Changing a minibinder against a Geobacteraceae type IV pilus assembly protein

The target was a type IV pilus assembly protein from Geobacteraceae, or possibly one domain of it.

Target sequence: MIEQRRFHRVRFTAKSELNHNDITYQGQLENISLSGALVSCIDGIIVPQGEECTLTVYLDWENLPLRLVVEIIHASFTMVGMKFVSCDADTKGRLYKLMERVTTEPDRLRNELRLLDRESD

Starting binder sequence: SLEAEAEYKLKELEQIARENGYSQVEVMELAMDVLMNAENVDDKLARIESAKEKVLYPEEWAKKMAAAAQ

All structures and binding outcomes here were estimated by computation, and none was measured.

The first step changed Q to L at position 24 and N to D at position 37, both in the binder's second helix. Q24 had rested against target M79, and N37 had hydrogen-bonded to the backbone of target R6. With these changes, binding was expected to increase relative to the starting design. L24 lay against target F77, while D37 only grazed target Q4, R5 and R6. Leucine suits an aromatic neighbor and aspartate suits nearby arginines, so either could have helped. This variant became the parent sequence, the basis for further changes and comparisons.

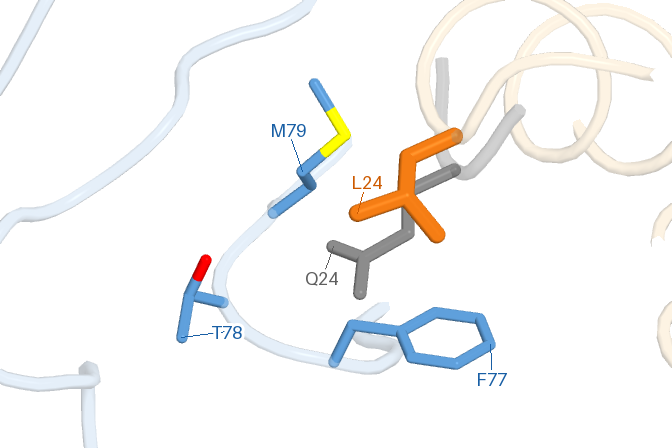
Q to L at binder position 24, with the old side chain gray, the new one orange, and target F77, T78 and M79 blue. The close-ups each come from a single predicted structure, whose polar contacts are dashed; only those that persist from model to model count as bonds in the text.

The next step changed V to T at binder position 25, where valine had touched target R11, E30 and M79. Against the target, this made for a worse predicted binder. T25 kept only the contact with M79. Threonine is about the size of valine but replaces a methyl with a hydroxyl, which probably suited this packed site less well.

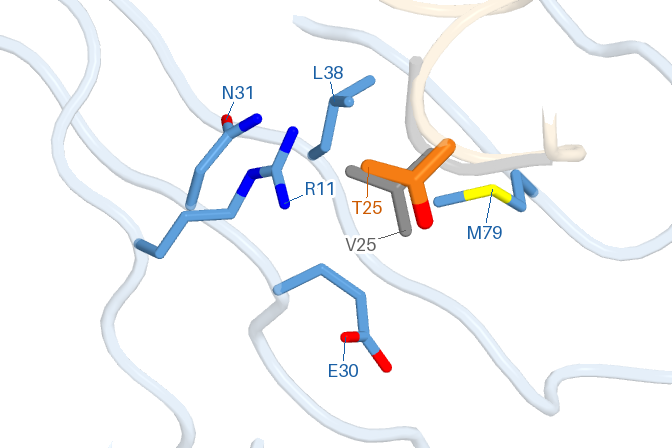
V to T at binder position 25, near target R11, E30 and M79.

Step three changed E to D at position 14, in the binder's first helix, and V to E at position 25. E14 had hydrogen-bonded to target H74 and S76, and V25 had touched target R11, E30 and M79. In predicted binding, the variant was impaired. The shorter D14 reached H74 but not S76. E25 formed a salt bridge with R11 but sat near the negative E30, and binder E29 switched its own bridge from target R11 to R5. Lost reach, repulsion or competition for R11 could each have contributed.

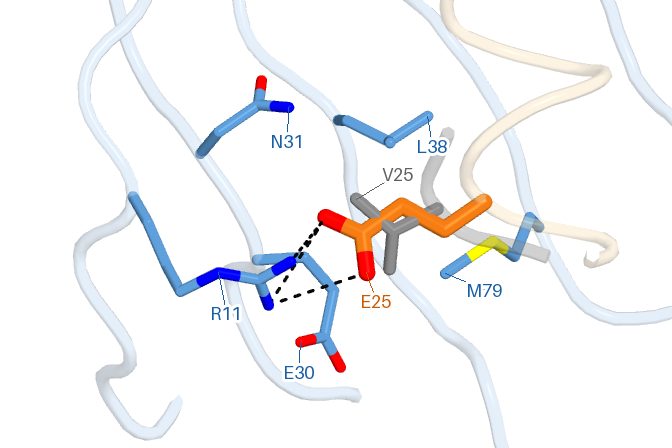
V to E at binder position 25, near target R11, E30 and M79.

Step four changed E to H at binder position 14 and L to I at position 35. E14 had bonded to target H74 and S76, while L35 had leaned on target I73 and H74. For this pair, computed binding was lower. H14 touched and bonded to H74 but missed S76, and I35 kept leucine's partners. The missing bond may have mattered, as may binder V25 losing touch with target R11 and E30.

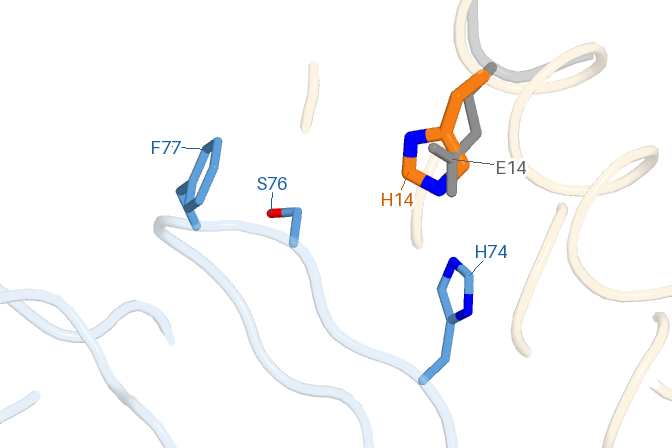
E to H at binder position 14, beside target H74, S76 and F77.

Step five changed D to Q at binder position 33 and S to M at position 50, in the third helix. D33 had formed salt bridges with target R5 and R9, whereas S50 had no lasting contact. The modelled complex bound far less tightly than that of the parent sequence. The binder shifted, Q33 merely rested against R5, and M50 met target I2. Removing a negative charge beside arginines was the likeliest cause, though it was not tested alone.

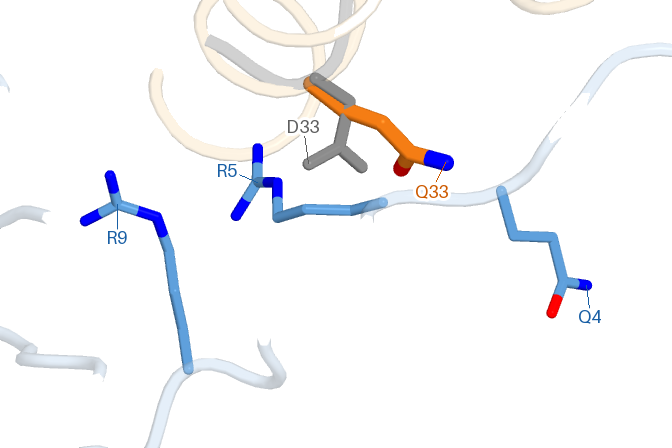
D to Q at binder position 33, beside target Q4, R5 and R9.

Step six changed A to L at binder position 31 and L to M at position 35. A31 had just brushed target H74, and L35 had touched target I73 and H74. The changes were expected to weaken binding. L31 pressed against H74 and M35 kept the old partners, but binder E14 lost its bond to H74. The larger residue at position 31 may have crowded that histidine.

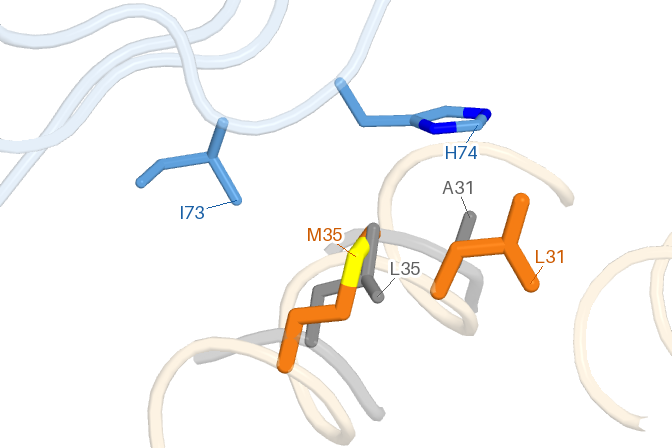
A to L at binder position 31 and L to M at position 35, beside target I73 and H74.

Step seven combined D to Q at binder position 33 with A to E at position 68, in the fourth helix. D33 had paired with target R5 and R9, and A68 had no regular partner. With both in place, binding was expected to fall far below that of the parent sequence. The variant could not be placed reliably on the target, so its contacts were unknown. A large loss with a different companion change again suggested that D33 mattered.

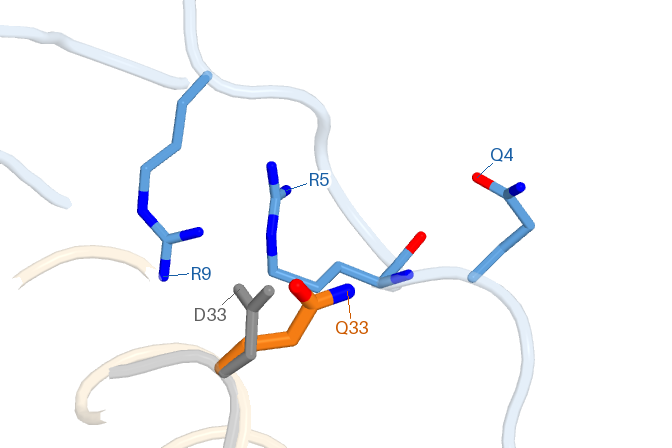
D to Q at binder position 33, with the variant overlaid on the parent sequence's pose near target Q4, R5 and R9.

Step eight changed only E to Q at binder position 14, the partner of target H74 and S76. This made for a worse binder in the prediction. Q14 bonded to H74 alone. Because glutamine matches glutamate in length, reach seemed insufficient: the charged carboxylate, whose oxygens both accept hydrogen bonds, probably served this site better than an amide.

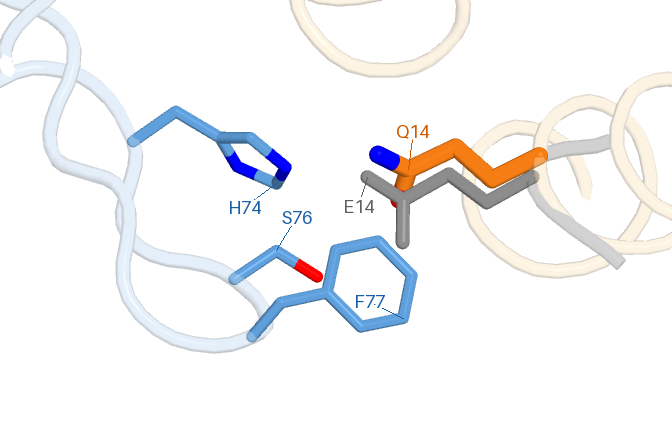
E to Q at binder position 14, beside target H74, S76 and F77.

Step nine changed L to E at binder position 24, which had rested on target F77. Predicted binding was essentially unchanged, and the parent sequence was retained. E24 still lay against F77, presumably through its carbon stem, so a fully nonpolar residue seemed unnecessary. Binder R18 took over from E14 in bonding to target S76.

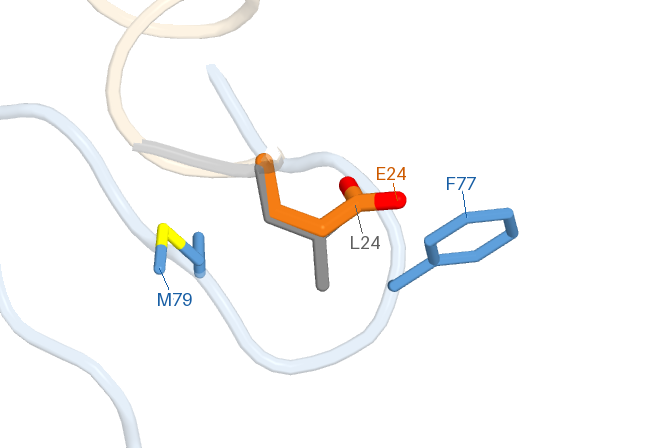
L to E at binder position 24, beside target F77 and M79.

Step ten changed L to M at binder position 24 and L to I at position 35. The first leucine had touched target F77, the second target I73 and H74. For this variant, predicted binding was lower. Those contacts all survived, and M24 also reached target M79. The contacts did not explain the loss, although I35 had also been part of the weaker variant in step four.

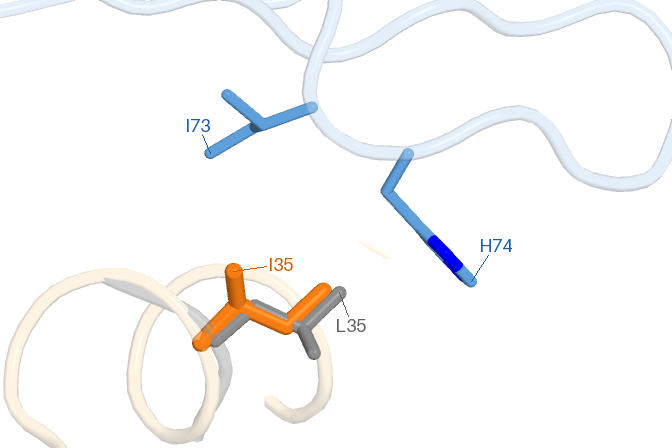
L to I at binder position 35, beside target I73 and H74.

Step eleven changed L to K at binder position 35, where leucine had lain against target I73 and H74. The complex was predicted to bind more tightly than that of the parent sequence. K35 preserved that packing and added hydrogen bonds to H74 and the backbone of I73. Binder L10 and A31 also settled against H74. Lysine's long carbon chain apparently stood in for leucine while its amino group reached polar atoms. The change was carried into the parent sequence.

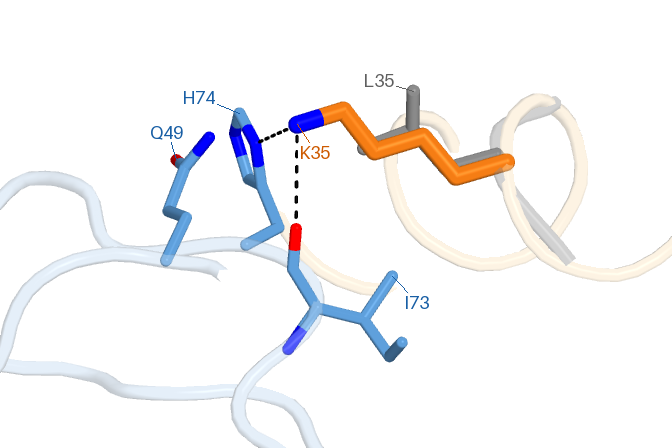
L to K at binder position 35, beside target Q49, I73 and H74.

Step twelve changed R to K at binder position 18, where arginine had only skimmed target F77. This was expected to leave binding about as it was. K18 sat more fully against F77, but exchanging long, positive side chains at the rim apparently mattered little. The change was not kept.

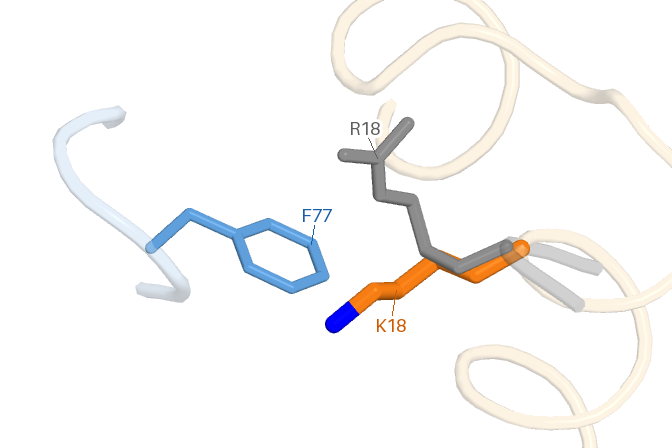
R to K at binder position 18, beside target F77.

Step thirteen changed A to V at binder position 31 and W to Y at position 61, in the fourth helix. A31 had touched target H74, while W61 had no persistent target contact. Once both were made, binding was expected to increase relative to the parent sequence. V31 lay against H74, binder L10 lost its contact there, and Y61 stayed out of the interface. Valine may have filled the space without leucine's crowding, but an indirect effect of Y61 could not be excluded. Both changes joined the parent sequence.

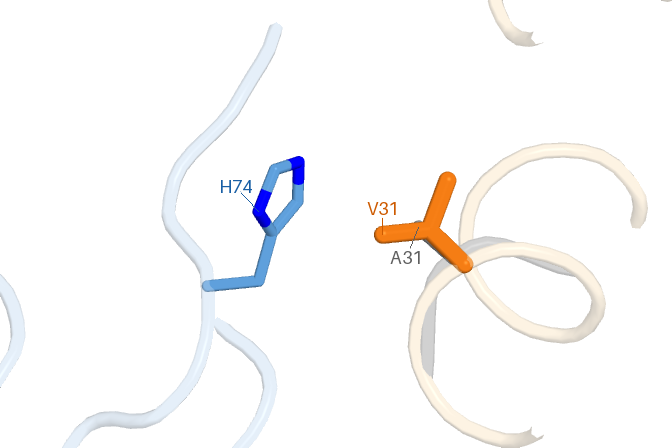
A to V at binder position 31, beside target H74.

Step fourteen changed E to I at binder position 14. Glutamate had bonded to target H74 and S76 and by now also touched target F77. The result was a worse predicted binder. I14 kept only the F77 contact, as its side chain cannot form hydrogen bonds. Every replacement tried here had lost the S76 bond, which suggested that glutamate's value lay in linking H74 and S76.

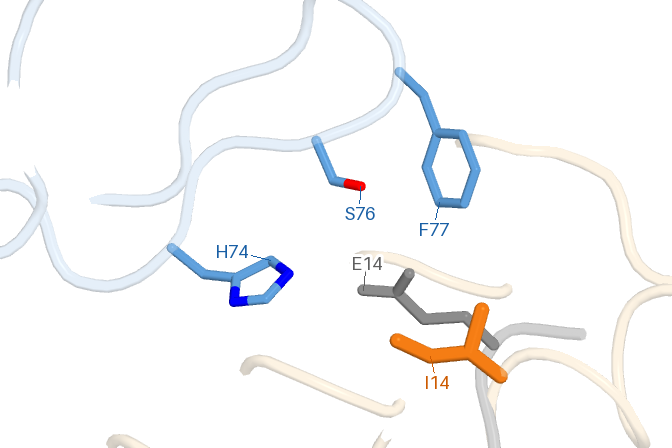
E to I at binder position 14, beside target H74, S76 and F77.

Step fifteen changed V to L at binder position 31 and M to Q at position 36. V31 had touched target H74, and M36 had rested against target S35 and K83. In modelled binding, the variant was severely impaired. Q36 gave up methionine's packing for a hydrogen bond to target R9. L31 still touched H74, but binder E14 lost its bond there, as in step six. Crowding and lost packing may both have contributed.

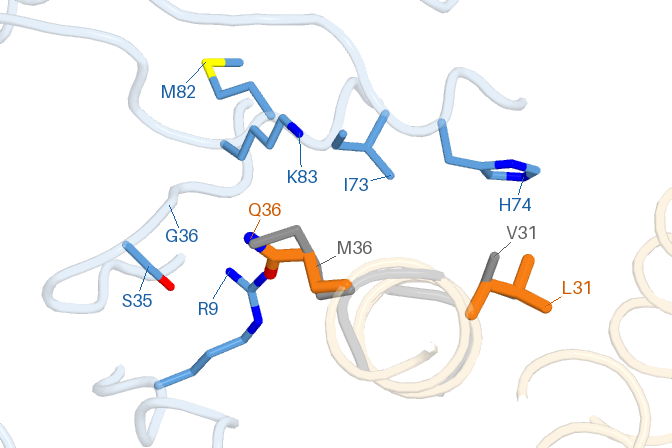
V to L at binder position 31 and M to Q at position 36, near target R9, S35, H74 and K83.

Step sixteen changed R to Q at binder position 47, in the third helix. R47 had paired with target E3 in the starting design but had no stable partner in the parent sequence. For this change, predicted binding held roughly steady. Q47 hydrogen-bonded to target R6, apparently for little net gain, and was not carried forward.

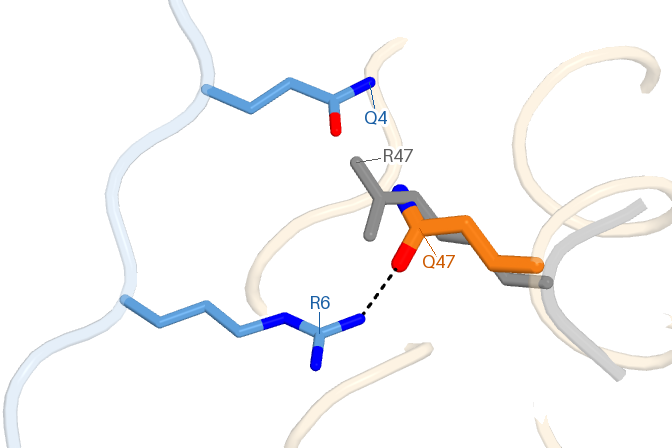
R to Q at binder position 47, near target Q4 and R6.

Step seventeen changed the same unpartnered binder residue, R to E at position 47. The modelled complex bound less tightly than that of the parent sequence. E47 found no lasting contact, while binder E14, V27 and M28 all lost touch with target F77. Since neutral glutamine was tolerated, the negative charge may have been responsible, though no direct contact explained it.

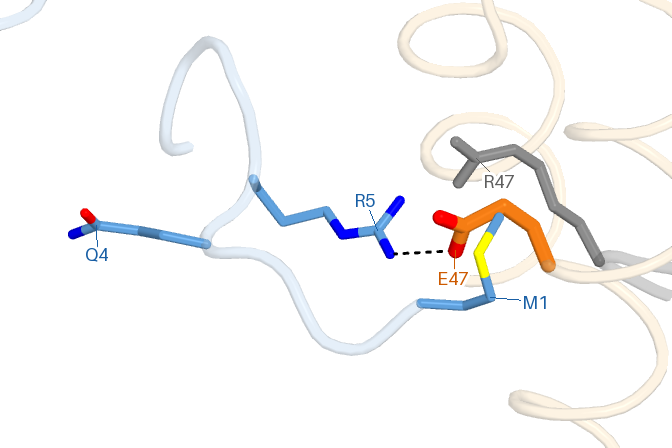
R to E at binder position 47, near target M1, Q4 and R5.

Step eighteen restored starting residues in the binder, changing K to L at position 35 and D to N at position 37. K35 had touched and hydrogen-bonded to target I73 and H74, and D37 had grazed target Q4, R5 and R6. The changes were expected to weaken binding. L35 kept the packing without the bonds, and N37 rested on R6. In light of step eleven, losing lysine could have accounted for the result, leaving the contribution of D37 unresolved.

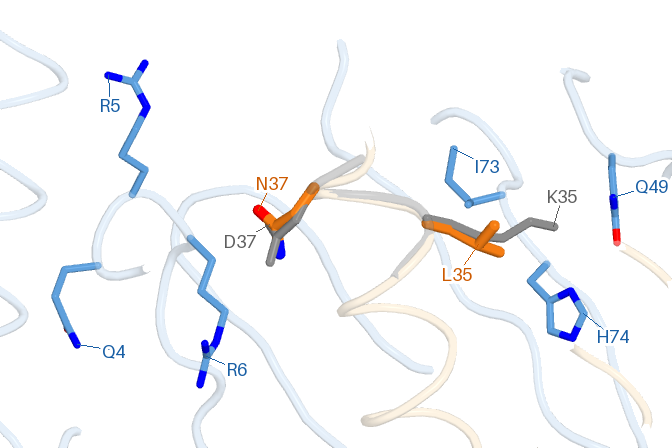
K to L at binder position 35 and D to N at position 37, near target Q4, R5, R6, I73 and H74.

The best design was the parent sequence established in step thirteen, carrying L24, V31, K35, D37 and Y61. It was predicted to bind far better than the starting design, and its interface was modelled with confidence.

Final binder sequence: SLEAEAEYKLKELEQIARENGYSLVEVMELVMDVKMDAENVDDKLARIESAKEKVLYPEEYAKKMAAAAQ

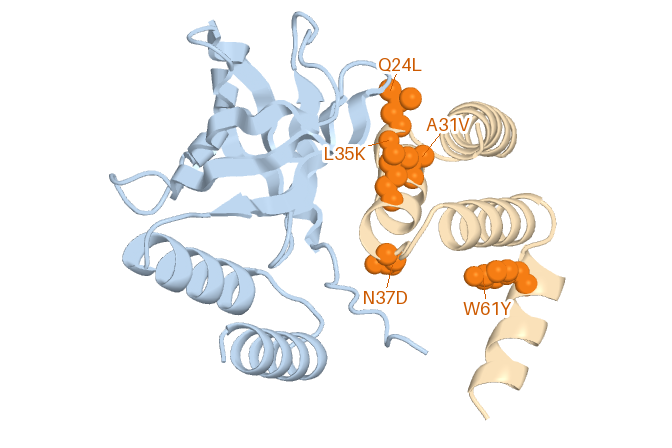
The whole final complex, with the target pale blue, the binder pale orange, and side chains that differ from the start as orange spheres.

The predictions favored a binder whose second helix laid nonpolar side chains across the target's strands. Binder M28 touched target L38 and residues between H74 and V80, and binder M32 touched target I73, G81 and M82, though neither methionine was varied. Beside them, valine was preferred to threonine at binder position 25, and methionine seemed preferable to glutamine at position 36. Position 24 accepted leucine or glutamate against target F77.

Around target H74, the predictions favored glutamate at binder position 14 for its hydrogen bonds, lysine at position 35 for combined packing and bonding, and probably a modest nonpolar side chain such as valine at position 31. Facing the target's arginines, the favored design kept acids, with binder E29 bridging to target R11 and binder D33 to target R9.

The predictions argued against replacing binder E14 or placing glutamate at position 47. On the evidence of paired changes only, they also argued against neutralizing binder D33, putting an acid at position 25 beside target E30, or using leucine at position 31 or isoleucine at position 35.